# A minibinder for a putative pentapeptide repeat protein

The starting design is a 93-residue minibinder that lays helices 1 and 4 across strands and loops of its target, a putative pentapeptide repeat protein from Microcoleaceae. All structures and outcomes here are computed predictions; binding was never measured.

Target sequence: MNKKELLRLYAAGERIFARIKINDTALSGVDLSGINLSKAHLMAFNLSDANFSNANLSGARMLGTNLSGANLSGADLTDADCERSKTDNVILVATNLTGAKGFGSGIGAFICKTIEPGGEFVEGPDWIE

Starting design: SALKRIFDLLAKLFRDVDAGEPATSKKVVATLKALEKAIGDFEKVASGSFNDRIKAFRDQIKKVQGASGPDLMVQVINLTVAAARISRKVRSQ

The two are predicted to dock like this:
């Protein structure tokens, strides 16, 4: 599936894109709130400044993905592979990172009511300086 | 710095709204006024390349002021997103 098809279907109300492969990795600034991308193939994608609020990213392959400035509030990233991901300024409010590999809050991240990869709950709000 | 103060105020705003304060409460009104001052202070030293992001931040303050019920926290989170976009641009220079 290409980027234009994804965005057209999303605009038409489709939300379920589990296990998807997308030909274009440049998704900076897109609004994909509430999308189901569980187990999607997102390695080396540019998702900077994207809105993934309330998205299902559980089990997604996100190795080397740029999440800088992304809104992950309410998102499920359980068991996602986030090794080598960029997370500067990421927004983590009520985010579930349980079992996420390699996810670390980058500089400028805002974190509140979030479960960290190891299962620790961070009440926050905290801004990572 | 002006960015540190903005994020400290956003943390306070988040805590107050999470505790049930409406947008019209004295606590929230005072914090939003402080955020307007803080973004104004940032604007005085920022290059013109920040103008769109500063405008987006100010517009989002207005959305917080007009929000109620479950939407209020959504607008506070969106205000935090707007601040993060300013912060990310600062770090990219």
């Amino acid at each position: 599936m290409n980027k234009k098809e994804l965005l057209r279907l999303y605009a038409a109300g489709e939300r379920i894109f589990a296990r998807i492969k997308i030909n274009d990795t440049a998704l900076s600034g897109v609004d994909l709130s509430g999308i189901n991308l569980s187990k999607a193939h997102l390695m080396a994608f540019n998702l900077s400044d994207a809105n993934f609020s309330n998205a299902n990213l559980s089990g997604a392959r996100m190795l080397g993905t740029n999440l800088s400035g992304a809104n992950l509030s309410g998102a499920d990233l359980t068991d996602a592979d986030c090794e080598r991901s960029k997370t500067d300024n990421v927004i983590l409010v009520a985010t579930n990172l349980t079992g996420a590999k390699g996810f670390g809050s980058g500089i400028g991240a805002f974190i509140c009511k979030t479960i960290e990869p190891g299962g620790e709950f961070v009440e926050g709000p905290d801004w990572i300086e | 710095s002006a960015l540190k103060r903005i994020f400290d105020l956003l943390a306070k705003l988040f805590r107050d709204v999470d505790a049930g304060e409406p947008a019209t409460s004295k606590k929230v009104v005072a914090t939003l006024k402080a955020l307007e001052k803080a973004i104004g202070d940032f604007e005085k030293v920022a290059s013109g390349s920040f103008n769109d992001r500063i405008k987006a931040f100010r517009d989002q303050i207005k959305k917080v002021q007009g929000a109620s019920g479950p939407d209020l926290m959504v607008q506070v989170i969106n205000l935090t997103v707007a601040a993060a976009r300013i912060s990310r641009k600062v770090r990219s220079q």

On helix 1, F7, A11 and F14 cover a largely nonpolar patch formed by target V93, C112, P125 and W127, flanked by salt bridges from K4 to target E129 and from D18 to target K113. Helix 4 sets I77, T80 and V81 against target V93, F110 and N71, while R85, S87 and R88 meet polar loops around target D49 and N89. This design is the first running best.

1. Problem: Binder R85 hydrogen-bonds to the backbone of target D49, and R88 forms a salt bridge with that aspartate. If we make R85D and R88K, do we lose predicted affinity? Solution: Yes, it falls. The model cannot place this candidate reliably. An aspartate near target D49 may be repelled, though the replacements are not tested separately.

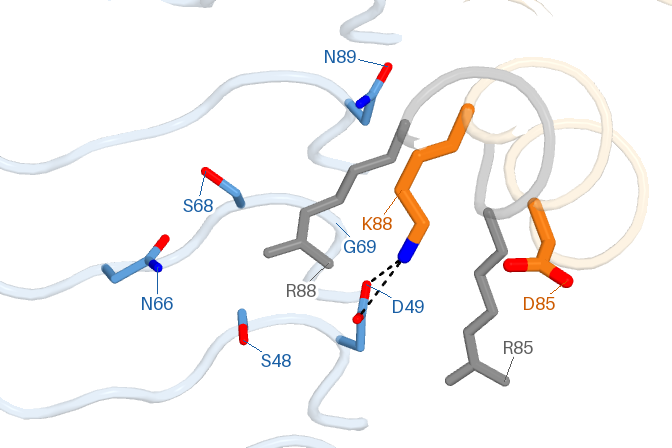
R85D and R88K near target D49, S68 and N89, with old side chains gray, new ones orange and target residues blue. These views use one predicted model apiece and draw its polar contacts as dashes; the description keeps to bonds found in a majority of the models.

2. Problem: Binder F14 rests on target V93, C112 and P125, and V81 on target N71. Do F14Y and V81Q render the binder less effective in the model? Solution: No, it is about equally effective, and the running best stands. Y14 keeps the same partners, while Q81 adds contact with target I91 and hydrogen bonds to the backbone of target D49, A50 and G69. Those bonds may only repay the cost of taking polar groups out of water.

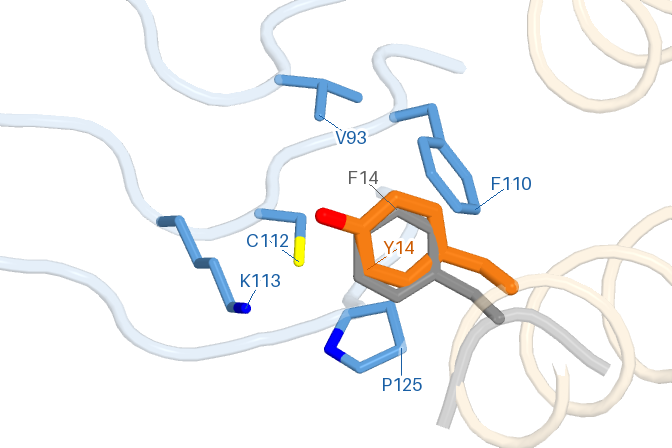
F14Y beside target V93, C112 and P125.

3. Problem: Binder F14 covers target V93, C112 and P125 with a rigid ring. How would F14M change predicted engagement? Solution: It leaves engagement about unchanged and is not kept. The binder adopts a different pose, with the flexible methionine against target K113, so the ring seems dispensable but may influence how the binder sits.

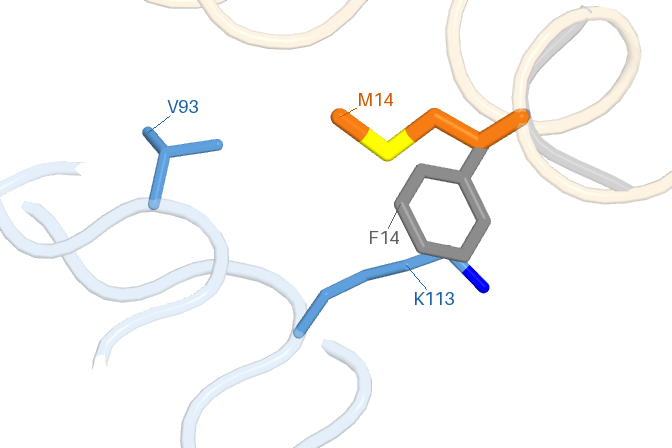
F14M near target V93 and K113, with the old binder laid onto the new pose.

4. Problem: Binder R15 lies against target P125, and A84 grazes target N89 and I91. Report the expected binding outcome of R15H with A84L relative to the running best. Solution: Likely impaired. No dependable arrangement of the complex emerges. Leucine may be too bulky for the space over those residues, but the histidine could also be responsible.

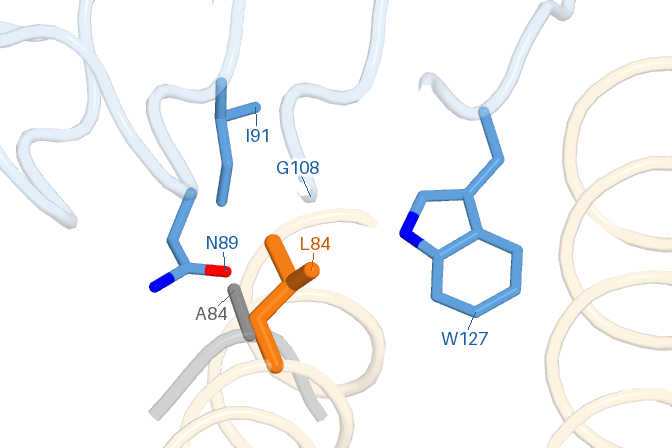
A84L near target N89, I91, G108 and W127.

5. Problem: Binder A11 touches target P125, and R88 meets target D49, S68 and N89. Could you say whether A11F with R88T is likely to hurt the interaction? Solution: No, it probably stays the same, and neither is kept. The pose shifts, and F11 spreads over target C112, E123, G124 and P125. T88 cannot keep the salt bridge, and K4 loses target W127 and E129, so gains and losses plausibly cancel.

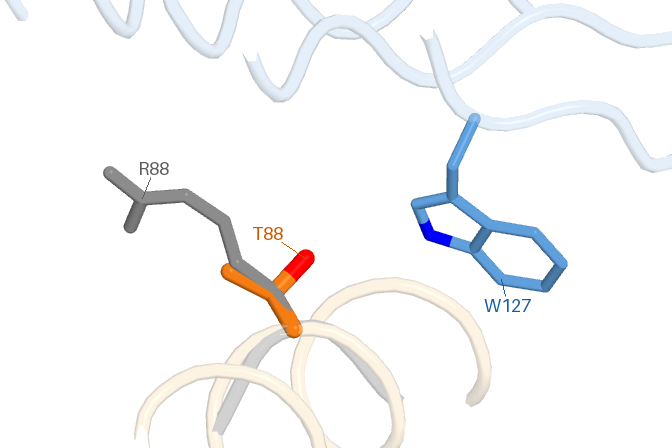
R88T and target W127, with the old binder laid onto the new pose.

6. Problem: Binder T80 leans on target F110, a strand residue. If we make T80S, do we lose predicted affinity? Solution: Yes, it falls. Serine loses the ring and only brushes target I91. Threonine's extra methyl group appears to supply useful nonpolar contact.

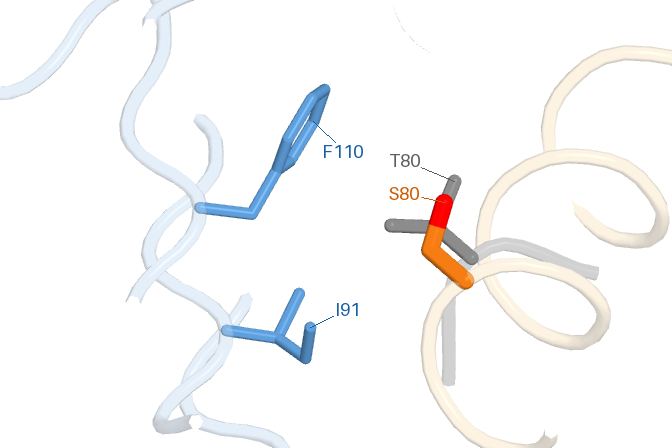
T80S beside target I91 and F110.

7. Problem: Binder S87 hydrogen-bonds to target N89. Does S87L render the binder less effective in the model? Solution: Yes, less effective. Leucine finds no lasting partner, and on helix 1, K4 slips from target W127 and A11 from target P125. A larger, nonpolar side chain probably suits this polar loop poorly.

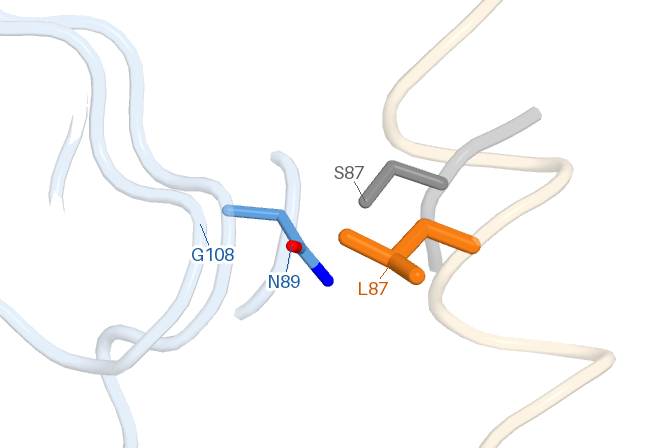
S87L near target N89 and G108.

8. Problem: Binder K4 and F7 both lie against target W127, and K4 also pairs with target E129. How would K4V and F7D change predicted engagement? Solution: They leave it about unchanged and are not kept. V4 has no stable partner and S87 loses its bond to target N89. However, D7 touches target W127 and bonds to it through its own backbone, while binder L10 and T80 also reach that tryptophan, which may compensate.

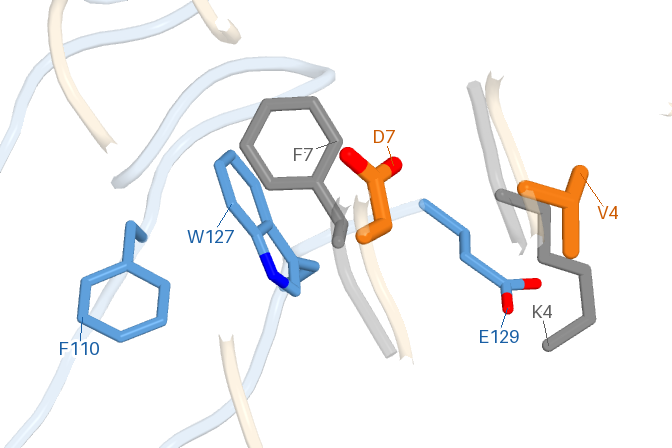
K4V and F7D near target F110, W127 and E129.

9. Problem: Binder T80 touches target F110, whereas A82 has no consistent target contact. Report the expected binding outcome of T80I with A82V. Solution: Likely improved, and this candidate becomes the running best. I80 still meets target F110, and V82 remains out of contact. Isoleucine probably complements the aromatic ring better than threonine does, although an indirect contribution from V82 cannot be excluded.

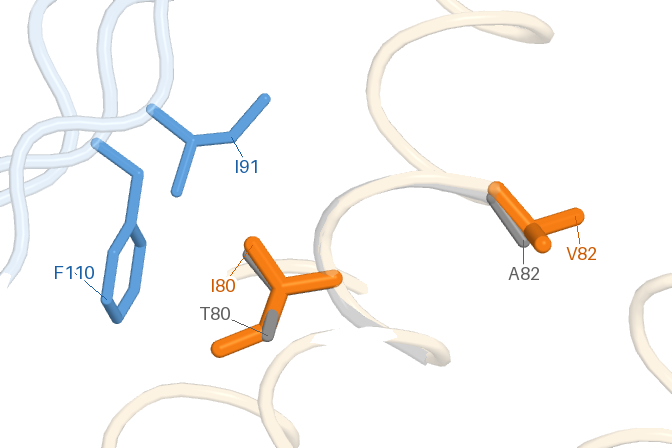
T80I and A82V with target I91 and F110.

10. Problem: Binder V81 sits against target N71. Is V81A likely to hurt the interaction? Solution: Yes, it likely does. Alanine only skims target I91, and R85 loses its bond to the backbone of target D49. Although I80 gains contact with target I91, valine's bulk seems to help seat this part of helix 4.

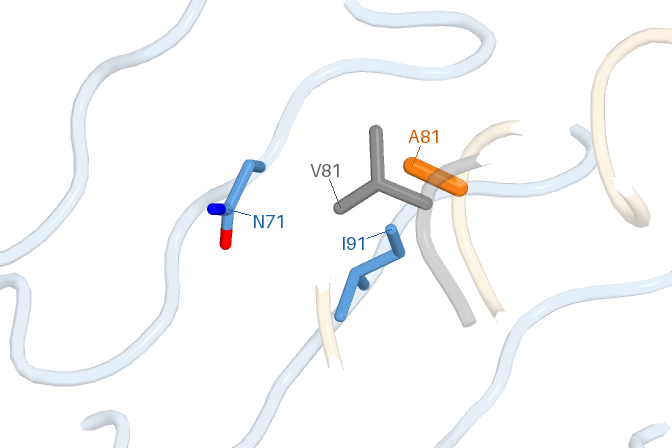
V81A beside target N71 and I91.

11. Problem: Binder I77 covers target S73 and V93, while R91 bonds to target N89 and lies along target I107. If we make I77T and R91H, do we lose predicted affinity? Solution: Yes, it falls sharply. T77 hardly reaches target S73 and H91 holds no stable contact, though R88 gains a hydrogen bond to target S48. Shortening side chains at both ends of helix 4's contact strip probably loosens it, with each replacement's share unknown.

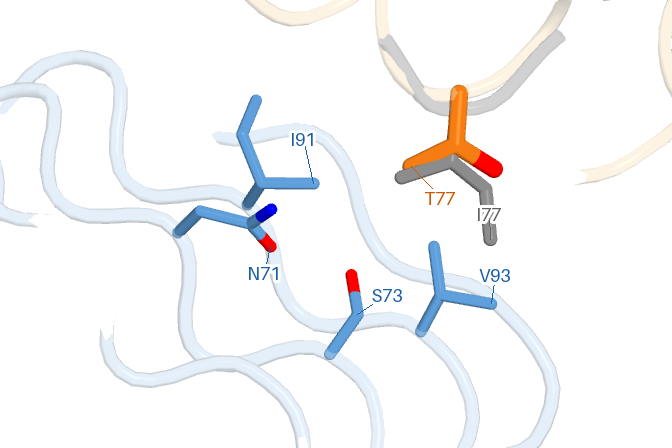
I77T near target S73 and V93.

12. Problem: Binder K4 meets target W127 and E129, and F14 now covers target V93, F110, C112 and P125. Do K4P and F14Y render the binder less effective in the model? Solution: Yes, less effective. P4 loses the salt bridge and most contact with target W127, and Y14 loses target F110. Earlier candidates tolerate both tyrosine and the loss of that bridge, so proline disturbing helix 1 is a plausible but unproven cause.

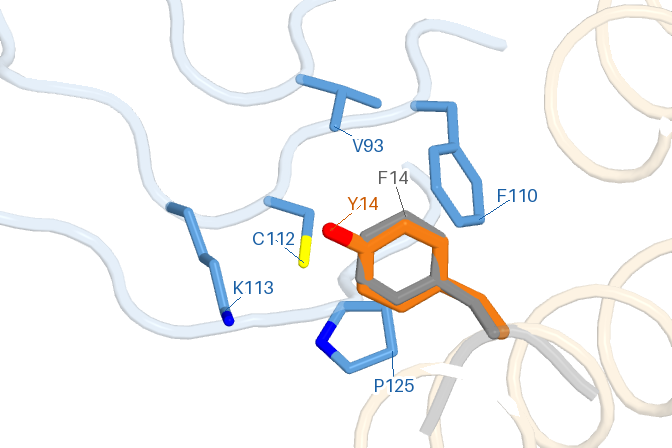
F14Y among target V93, F110, C112 and P125.

13. Problem: Binder S87 still hydrogen-bonds to target N89. How would S87T change predicted engagement? Solution: It weakens engagement. Threonine retains a hydroxyl but makes only glancing contact with target N89. Since leucine also fares worse, the position may prefer a small side chain.

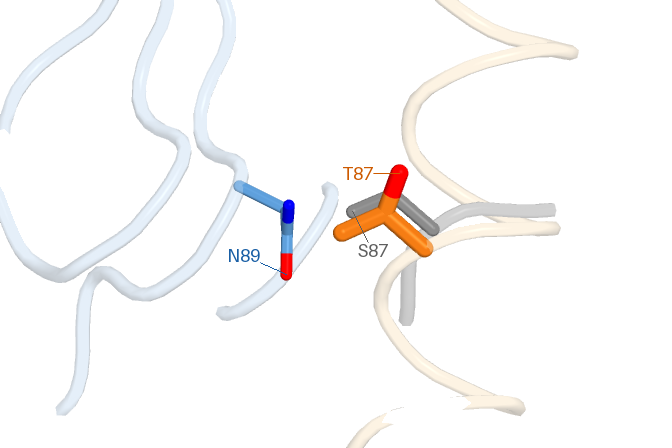
S87T beside target N89.

14. Problem: Binder F14 contacts target V93, F110, C112 and P125, while R88 pairs with target D49 and touches target S68. Report the expected binding outcome of F14L with R88K. Solution: Likely improved, and both join the running best. L14 gives up only target V93. K88 keeps the salt bridge, hydrogen-bonds to target S68 and touches target N89, which loses its bond to binder R91. Binder F7 and A11 reach target F110, and I80 reaches target I91. The smaller side chains may let both helices settle, but neither earns the credit alone.

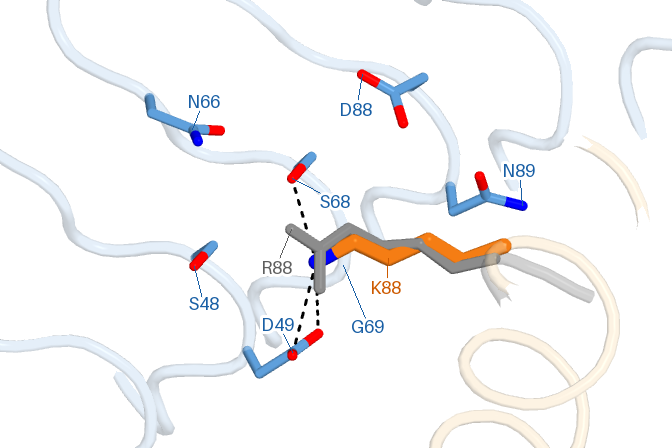
R88K near target D49, S68 and N89.

15. Problem: Binder R15 rests on target P125, and I80 on target I91 and F110. Could you say whether R15K with I80E is likely to hurt the interaction? Solution: Yes, it likely hurts badly. The model finds no trustworthy placement. Lysine preserves the charge at position 15, so the likelier cause is glutamate's charge pressed against a hydrophobic patch.

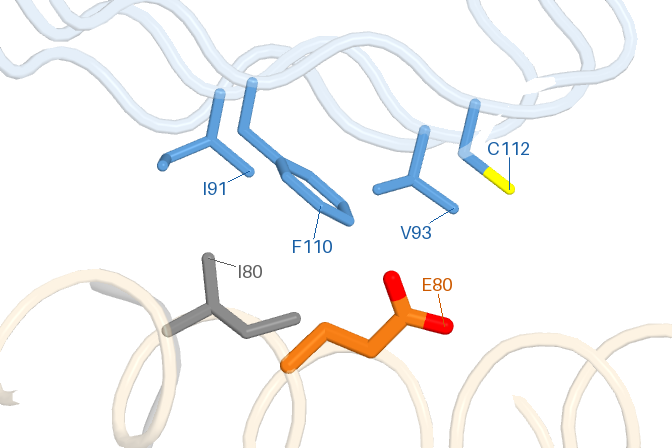
I80E near target I91, V93, F110 and C112.

16. Problem: Binder F7 lies against target F110 and W127. If we make F7K, do we lose predicted affinity? Solution: No, we gain it, and K7 joins the running best. It keeps contact with target W127 and adds a hydrogen bond from its backbone, while binder L10, I80 and A84 gather around that tryptophan. This enclosure apparently outweighs the lost links from K4 to target E129, A11 to target F110 and S87 to target N89.

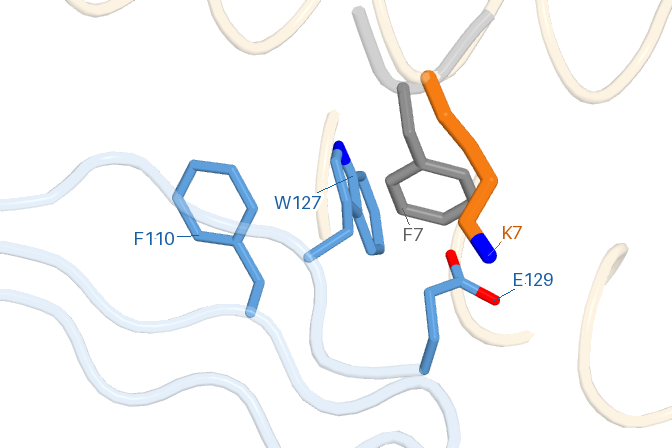
F7K near target F110, W127 and E129.

17. Problem: Binder K7 touches and bonds to target W127, and A11 touches target P125. Do K7L and A11K render the binder less effective in the model? Solution: No, it is about equally effective, and the running best stands. L7 preserves both interactions, and K11 reaches target P125 and W127 as L10 loses the latter. A backbone bond needs no particular side chain, so charge at position 7 is probably unimportant.

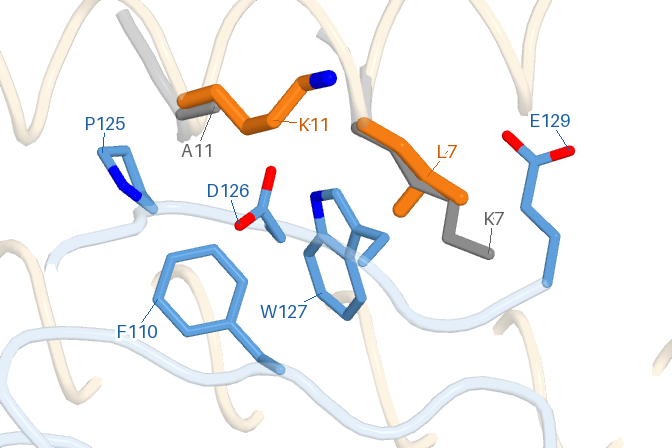
K7L and A11K near target P125 and W127.

18. Problem: Binder I80 now contacts target I91, F110 and W127. How would I80S change predicted engagement? Solution: It weakens engagement greatly. Serine still touches both aromatic residues but loses target I91. This single replacement suggests that the site needs filling with nonpolar bulk, which a small polar side chain cannot supply.

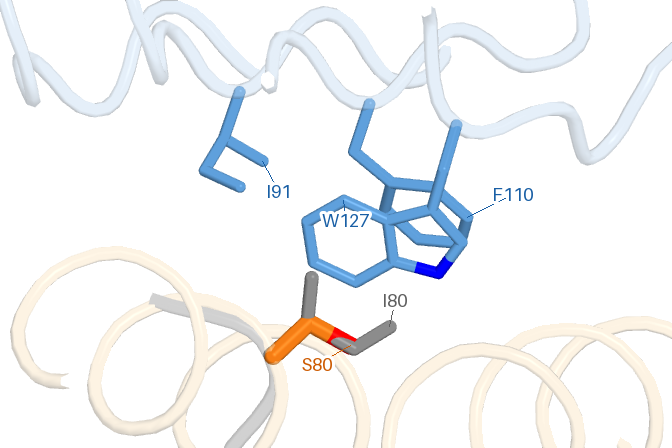
I80S among target I91, F110 and W127.

19. Problem: Binder A84 touches target W127 and bonds through its backbone to target N89, while R85 now only grazes target D49. Report the expected binding outcome of A84K with R85L. Solution: Likely severely impaired. K84 forms a salt bridge with target D49, bonds to the backbone of target G69 and touches target N89 and I91. Yet alanine's backbone bond and tryptophan contact disappear, R91 loses target I107, and L85 stays marginal. As with A84L, crowding may be the cause, though neither is tested alone.

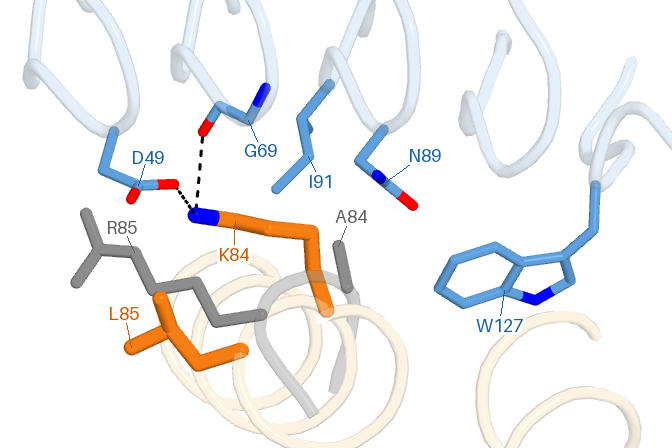
A84K and R85L near target D49, G69, N89 and I91.

The overall best is candidate 16, which carries F7K, F14L, T80I, A82V and R88K. It is predicted to bind far better than the start, and its interface is modelled with confidence.

Final design: SALKRIKDLLAKLLRDVDAGEPATSKKVVATLKALEKAIGDFEKVASGSFNDRIKAFRDQIKKVQGASGPDLMVQVINLIVVAARISKKVRSQ

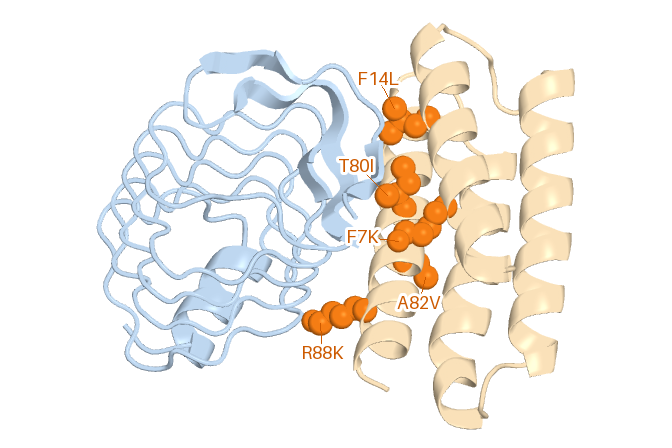
The final complex, with the target pale blue, the binder pale orange and side chains that differ from the start as orange spheres.

The predictions favor a hydrophobic center, with isoleucine at binder position 80 against target I91, F110 and W127, supported by I77 and V81. They also favor surrounding target W127 with binder L10, a small A84 and a backbone hydrogen bond from position 7, which appears with lysine, leucine or aspartate but not phenylalanine. Position 14 accepts several largely nonpolar side chains, with leucine covering target F110 and P125 in the best design.

At the polar rim, the favored design pairs K88 with target D49 and D18 with target K113, extends R91 to target N89 and I107, and keeps serine at 87. The predictions argue against serine at 80, alanine at 81 and larger residues at 87. Less certainly, because the evidence comes from paired replacements, they discourage negative charge at 80 or 85, bulk at 84, proline at 4 and shorter side chains at 77 and 91.